# Nanobody design against a bacterial cold shock-like protein

The target is a bacterial cold shock-like protein, from a family known for binding single-stranded nucleic acids.

Target sequence: MLDVLTKQTKSNHMMTGTIKTLTDKGYGFIAREGEAKDLFFHSKELVDVTFEELKIGDVVSFELVQSEKGPAATQVSRA

Starting nanobody (VHH): DVQLVESGGGSVQAGGSLRLSCAASGKGFYADVMGWFRQAPGKEREGVAAGSFFKGRTYYADSVKGRFTVSLDNAENTVYLQMNSLKPEDTALYYCAAKVILVYDGEVTSEEWYWGQGTQVTVSS

This is the structural model for those sequences.
Amino acid sequence: MLDVLTKQTKSNHMMTGTIKTLTDKGYGFIAREGEAKDLFFHSKELVDVTFEELKIGDVVSFELVQSEKGPAATQVSRA
Amino acid sequence: DVQLVESGGGSVQAGGSLRLSCAASGKGFYADVMGWFRQAPGKEREGVAAGSFFKGRTYYADSVKGRFTVSLDNAENTVYLQMNSLKPEDTALYYCAAKVILVYDGEVTSEEWYWGQGTQVTVSS
């Protein structure tokens, strides 16, 4: 069974944005160019970076996902 | 909505041990704090132990310090209570409680407490 099928770039929505807000409860918001509404992310979605290491203004890479509860960022890492 | 599923209650002799667990499940939430409260017949409900997922802070009632240990599993949204050196006065209905962050339409809409049904712990002499 090939890992290729699971590693194909399937509608990969890897985007970049800037950390706008970091709360003391382990979640924050990412500003994206051309978008009026900032994008929610939770610290559980971070990859290879901790929430404590993030600073407002950091550029991050992430995947935009749509759920029945709305848009959110996943696979969030420093760009 | 969020549901809490408790397990681990039972009967034990004084000096014994029990381990409670409670998992939070649902959609559109992130657990912030989880912990344990208890209520004995004729008494007010009291906090026993709790932990915060993000910063790892813990709280213990004075009556259980050194005997009870709370721990968290962030990946499973689960809280545990290891109860050692149990005393008859620990007999109570133990409730799991979780403070969660609710997310809707990409927004944090509220922070709310949810409660389990309770699990009985009975410690006999």

The target site spans strands (G26, Y27, F29, F40, H42, P71), loops (D24, K25, K37, E68, K69, G70) and helical segments (S43, K44, E45, F51, E52). Numbering is sequential along each chain, with no antibody scheme.

All structures and outcomes here are computed rather than measured. Each trial makes its swaps on the running best, initially the starting nanobody.

## Trial 1

K55->G in CDR2 and K99->V in CDR3 leave the nanobody a weaker predicted binder. Both remove positive charge, but neither parent nor variant docks reliably, so contacts cannot explain the loss.

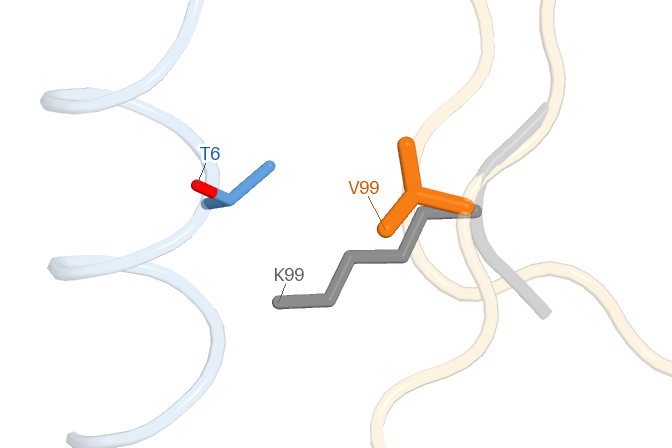
K99->V near target T6, with the old binder laid onto the new pose, the old side chain gray, the new one orange and the target blue. Dashes in these pictures mark polar contacts in a single prediction; the text follows the consensus of the predictions, so the two can differ.

## Trial 2

Y30->F in CDR1 with F54->R in CDR2 — predicted call: worse. One swap deletes a hydroxyl and the other trades a ring for a flexible cation. Placement on the target is uncertain before and after.

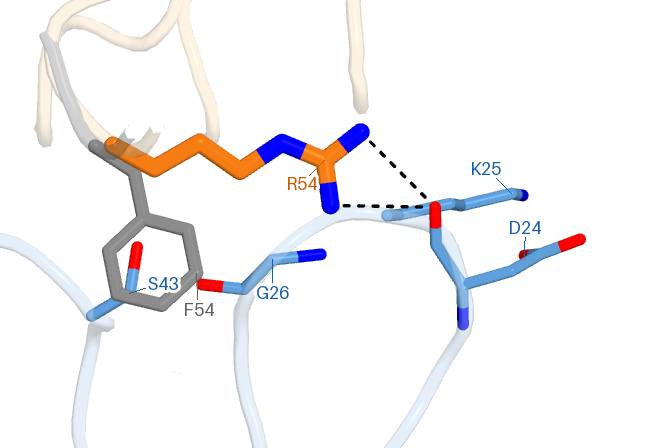
F54->R near target D24, K25, G26 and S43, with the old binder laid onto the new pose.

## Trial 3

K27->H with Y30->R, both in CDR1, is a predicted loss for binding. The pair moves a positive charge along the loop and gives up the tyrosine ring, with no dependable pose to show what matters.

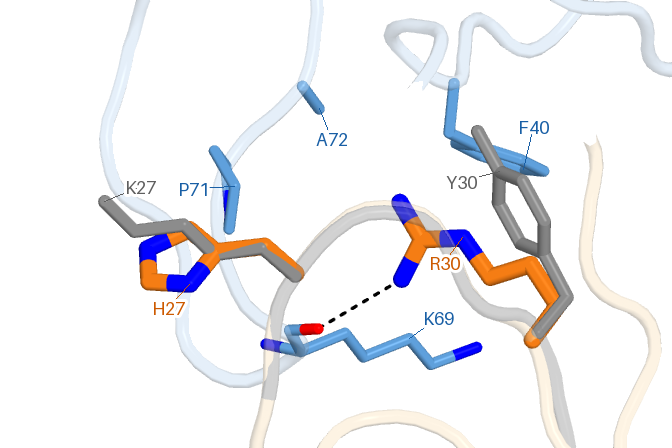
Y30->R and K27->H near target F40, K69, P71 and A72, with the old binder overlaid on the new pose.

## Trial 4

Y30->A in CDR1 and I101->A in CDR3 leave a binder modelled as weaker. Cutting both side chains to methyl groups removes hydrophobic surface, though the docking is too uncertain to establish a cause.

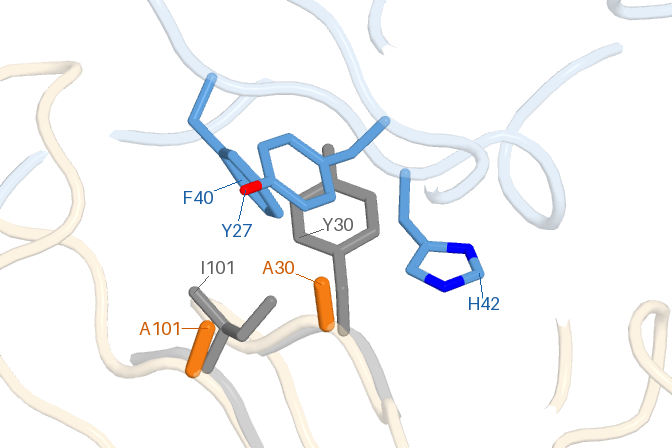
Y30->A and I101->A near target Y27, F40 and H42, with the old binder overlaid on the new pose.

## Trial 5

I101->F in CDR3 — predicted call: little difference. The larger, aromatic side chain does not settle the pose, and the starting nanobody remains the running best.

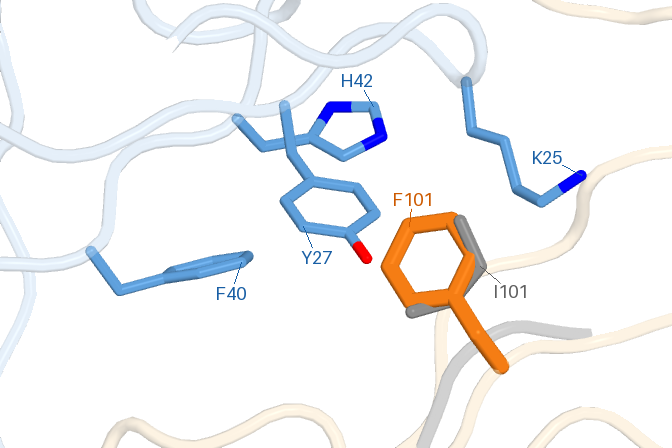
I101->F near target K25, Y27, F40 and H42.

## Trial 6

Y30->R in CDR1 with V103->L in CDR3 is a computed loss for binding. A cation replaces a ring and an aliphatic side chain grows, but there are no trustworthy contacts to compare.

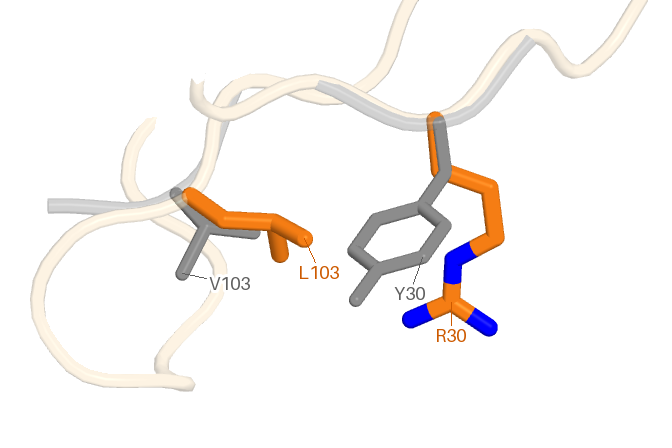
Y30->R and V103->L, with the old binder laid onto the new pose and no target residue close enough to draw.

## Trial 7

D32->E in CDR1 and E107->D in CDR3 leave the nanobody a stronger predicted binder. A credible pose now appears: binder E32 rests against target K25, and binder D107 forms a salt bridge with target K37.

Charge is unchanged, since one acid lengthens and the other shortens. A better fit to these loop lysines may explain the gain, though neither swap can be credited alone. Both enter the running best.

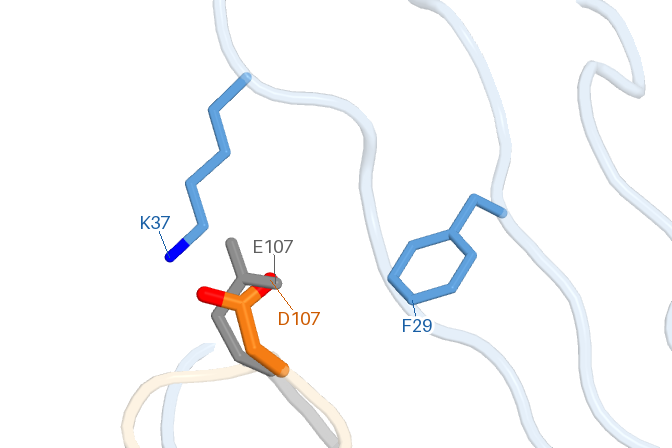
E107->D near target F29 and K37.

## Trial 8

F29->Y with Y30->D, both in CDR1 — predicted call: far worse. Beforehand, binder F29 only grazes target K69, while binder Y30 nestles against target F40, H42, K44 and K69. The variant has no reliable placement. A short carboxylate probably cannot replace a ring among these aromatics and lysine chains, although the added hydroxyl at binder position 29 may contribute.

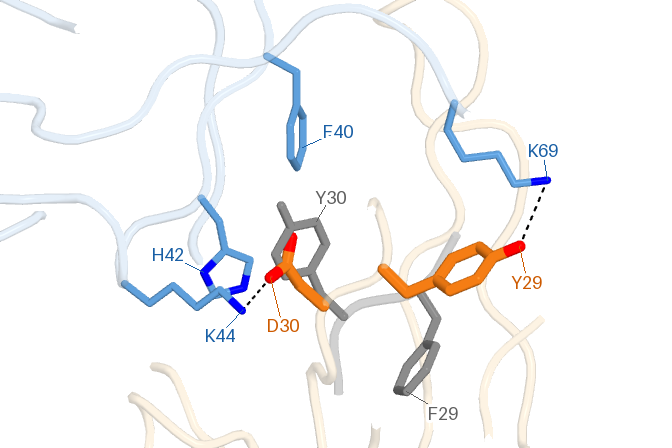
Y30->D and F29->Y near target F40, H42, K44 and K69.

## Trial 9

F54->Y in CDR2 with D105->E in CDR3 is roughly binding-neutral in the prediction. Binder F54 lies against target D24, K25, G26 and F51, and tyrosine covers a similar patch, exchanging D24 for E52.

Binder E105 keeps the backbone hydrogen bonds to target K37 and K69 but loses aspartate's salt bridge with K37. The effects may be small or may cancel. Neither swap is kept.

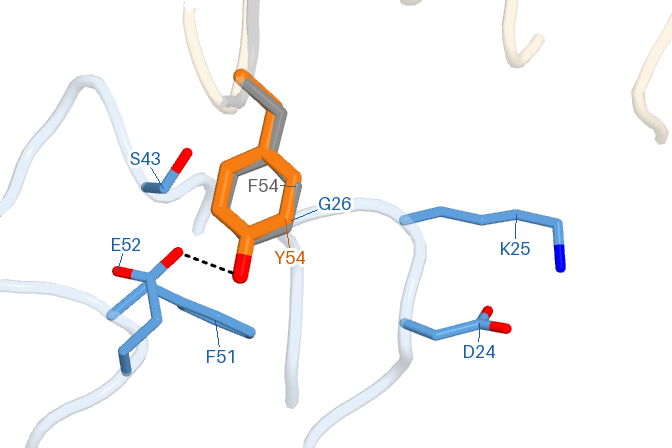
F54->Y near target D24, K25, G26, S43, F51 and E52.

## Trial 10

Y30->K in CDR1 and D105->L in CDR3 leave a far weaker binder in the model. The ring beside target F40 and H42 goes, as does the acid paired with target K37, and the pose becomes uncertain. Lysine offers no flat face and leucine no charge, so either could be responsible.

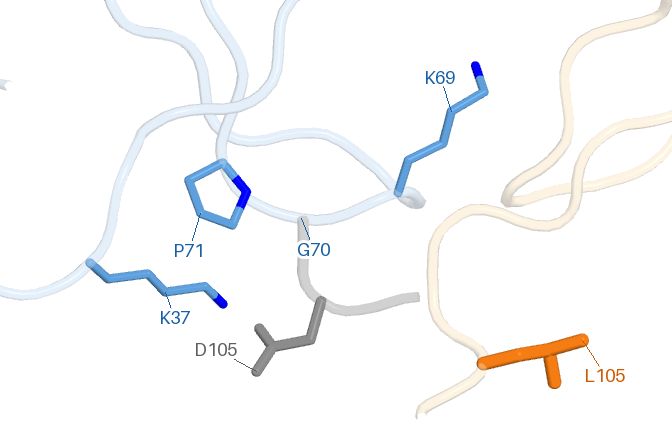
D105->L near target K37, K69, G70 and P71, with the variant laid onto the earlier pose.

## Trial 11

G106->K with E111->G, both in CDR3 — predicted call: worse. In the running best, binder G106 hydrogen-bonds to target K69, backbone to backbone, and binder E111 lies against target K25 in a salt bridge. The variant no longer docks convincingly. Lysine may crowd the close backbone approach, while glycine cannot preserve the charge pair.

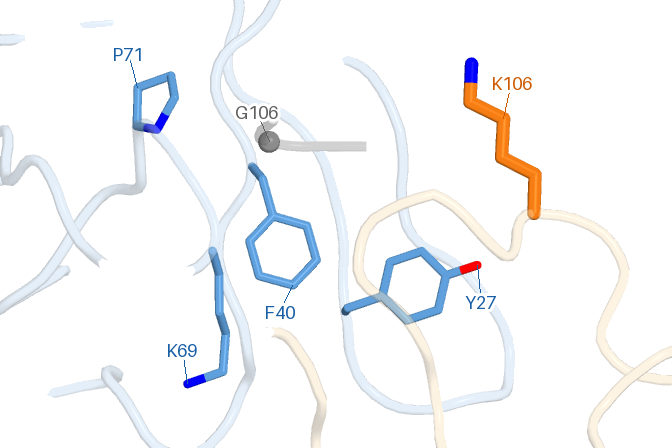
G106->K near target Y27, F40, K69 and P71, with the variant laid onto the earlier pose.

## Trial 12

Y30->D in CDR1 with G106->Y in CDR3 is a large predicted loss for binding. A ring leaves the patch around target F40 and H42, another appears where the binder backbone meets target K69, and no dependable pose remains. Lost packing and new crowding are both plausible causes.

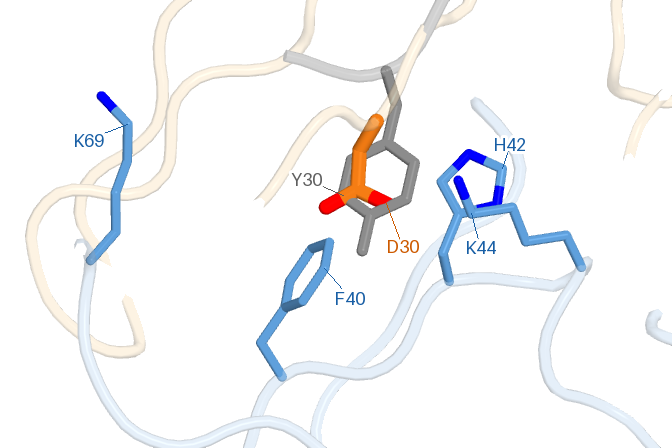
Y30->D near target F40, H42, K44 and K69.

## Trial 13

G28->R and Y30->L, both in CDR1, leave a binder expected to be weaker. Binder G28 only brushes target K69 beforehand, and the new contacts are unresolved. Leucine may fit target F40 and H42 less well than tyrosine, or arginine may be unwelcome near the positive K69.

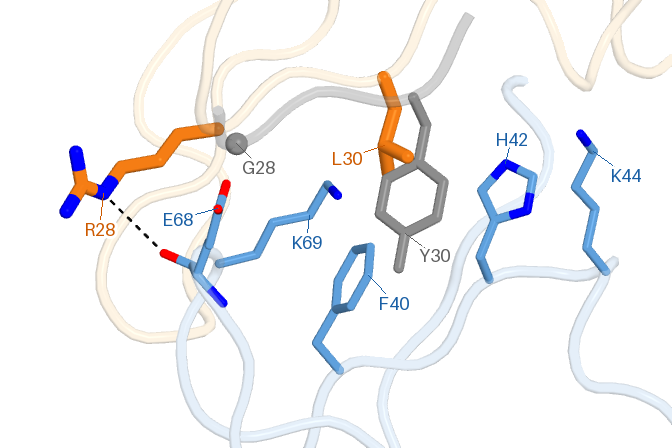
Y30->L and G28->R near target F40, H42, K44, E68 and K69.

## Trial 14

F54->A in CDR2 with G106->L in CDR3 — predicted call: far worse. Alanine removes the ring lying on target D24, K25, G26 and F51, while leucine adds bulk at the backbone contact with target K69. The pose becomes unreliable, and either change could account for it.

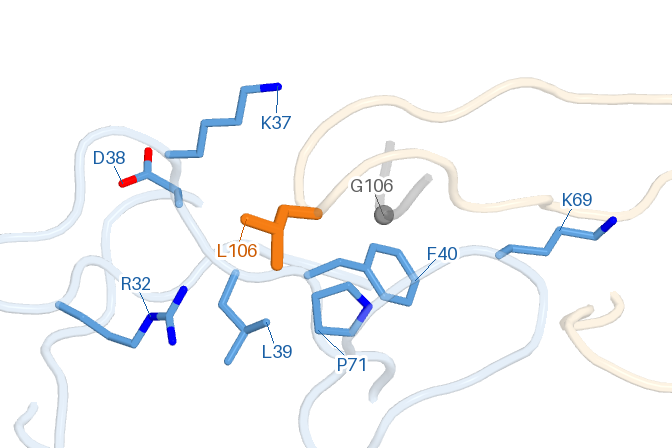
G106->L near target R32, K37, D38, L39, F40, K69 and P71.

## Trial 15

G28->H in CDR1 with E111->I in CDR3 is a predicted gain for binding. Where glycine hardly reaches target K69, binder H28 leans on target E68 and hydrogen-bonds to its backbone. Binder I111 stays against target K25 but cannot form the salt bridge. The new loop contact plausibly outweighs that loss, and both swaps enter the running best.

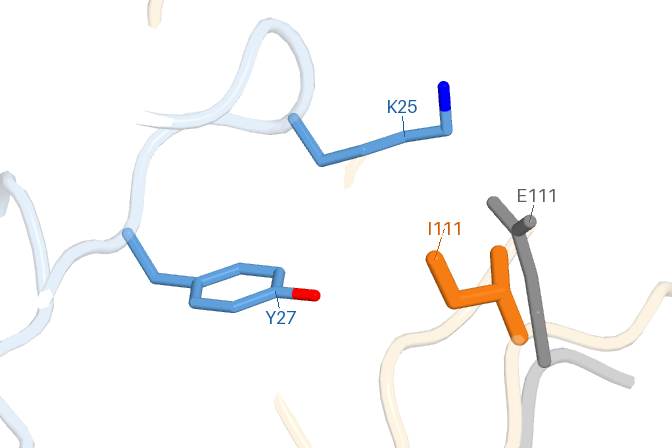
E111->I near target K25 and Y27.

## Trial 16

I111->E in CDR3 leaves the nanobody a stronger predicted binder. Both side chains lie against target K25, but glutamate also restores the salt bridge, suggesting that this lysine rewards opposite charge beyond packing alone.

The swap is kept. The running best now differs from the trial 7 design only by binder H28, which isolates histidine as a predicted benefit.

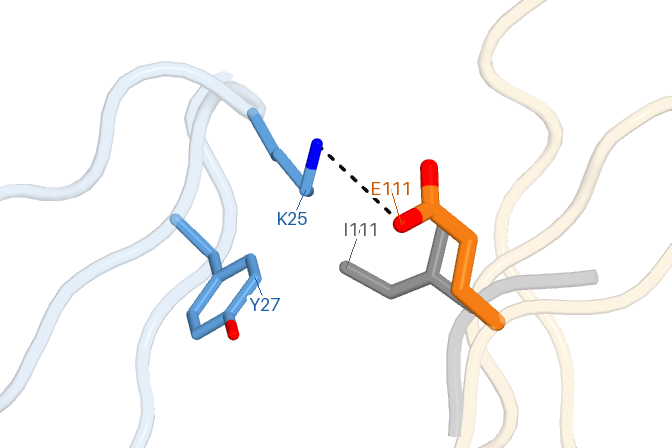
I111->E near target K25 and Y27.

## Trial 17

F29->I in CDR1 with D105->E in CDR3 — predicted call: far worse. Locally, little changes. Binder position 29 still grazes target K69, and position 105 keeps its backbone hydrogen bonds to target K37 and K69, here with no salt bridge before or after.

The losses lie elsewhere in CDR1: binder K27 leaves target E68, binder H28 loses its hydrogen bond to that residue, and binder Y30 leaves target K69. Branched isoleucine may reshape the loop, a reading consistent with the tolerance of D105->E in trial 9, but neither swap is isolated.

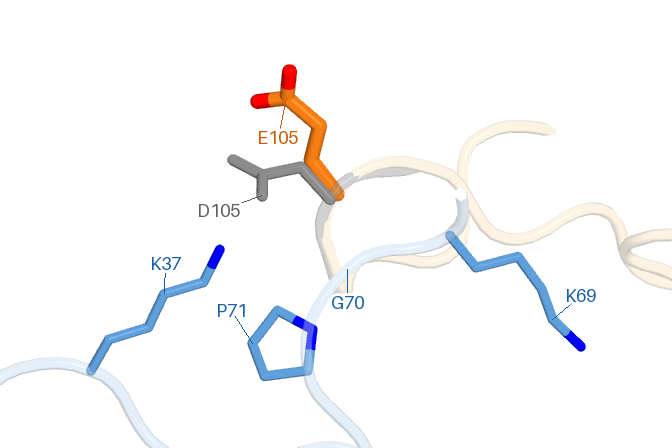
D105->E near target K37, K69, G70 and P71.

## Trial 18

F29->I with A31->L, both in CDR1, is a computed loss for binding. Beforehand, binder F29 skims target K69 and binder A31 has no steady partner. Afterwards, I29 and L31 make backbone hydrogen bonds to target K44 and H42 respectively, while binder framework residue N74 loses its packing against K44. A loop rearrangement may cost more than the new bonds return. Neither swap is kept.

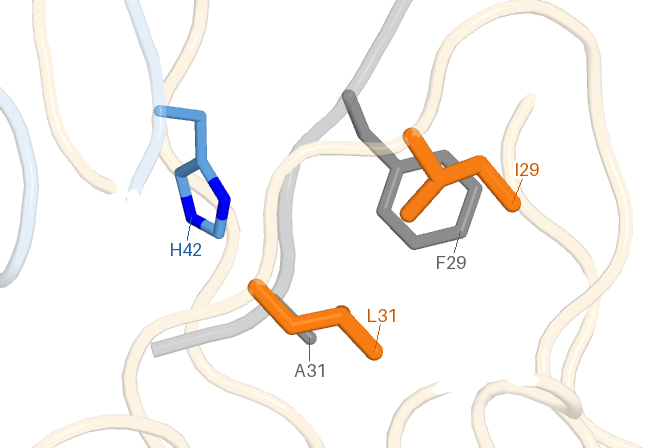
F29->I and A31->L near target H42, with the old binder laid onto the new pose.

## Final design

The overall best comes from trial 16 and carries G28->H, D32->E and E107->D. It is predicted to bind far better than the start, with moderate confidence in the modelled interface.

Final sequence: DVQLVESGGGSVQAGGSLRLSCAASGKHFYAEVMGWFRQAPGKEREGVAAGSFFKGRTYYADSVKGRFTVSLDNAENTVYLQMNSLKPEDTALYYCAAKVILVYDGDVTSEEWYWGQGTQVTVSS

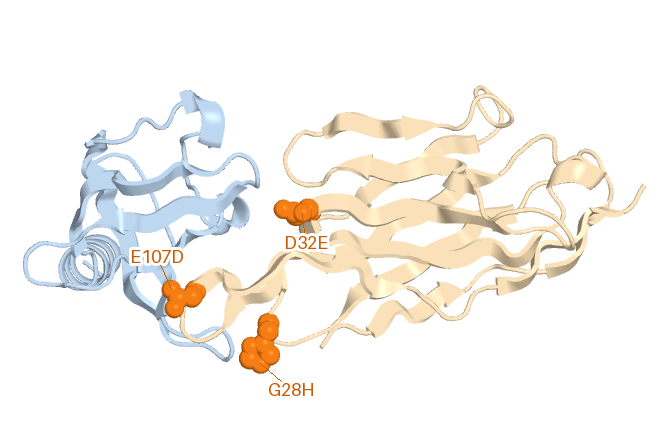
The final complex, with the target pale blue, the binder pale orange and side chains that differ from the start as orange spheres.

## What this target wants

The predictions favor acids facing the target's loop lysines: binder E32 and E111 at target K25, and binder D107 at target K37. E111 has direct support, while E32 and D107 are supported as a pair. Histidine at binder position 28 adds a hold on target E68.

Rings appear to suit binder position 30, against target F40 and H42, and position 54, against target G26 and F51, where phenylalanine or tyrosine seems acceptable. Hydrophobic binder I101, V103 and V108 cover target Y27 and F40. Binder D105 and G106 pair with the backbone of target K69, and binder N74 holds target K44.

The predictions argue against replacing binder Y30 or F29, trimming F54 to alanine, adding bulk at G106 or removing the charge of E111. All but the last of these cautions rest on paired swaps, so they are inferences about the individual positions.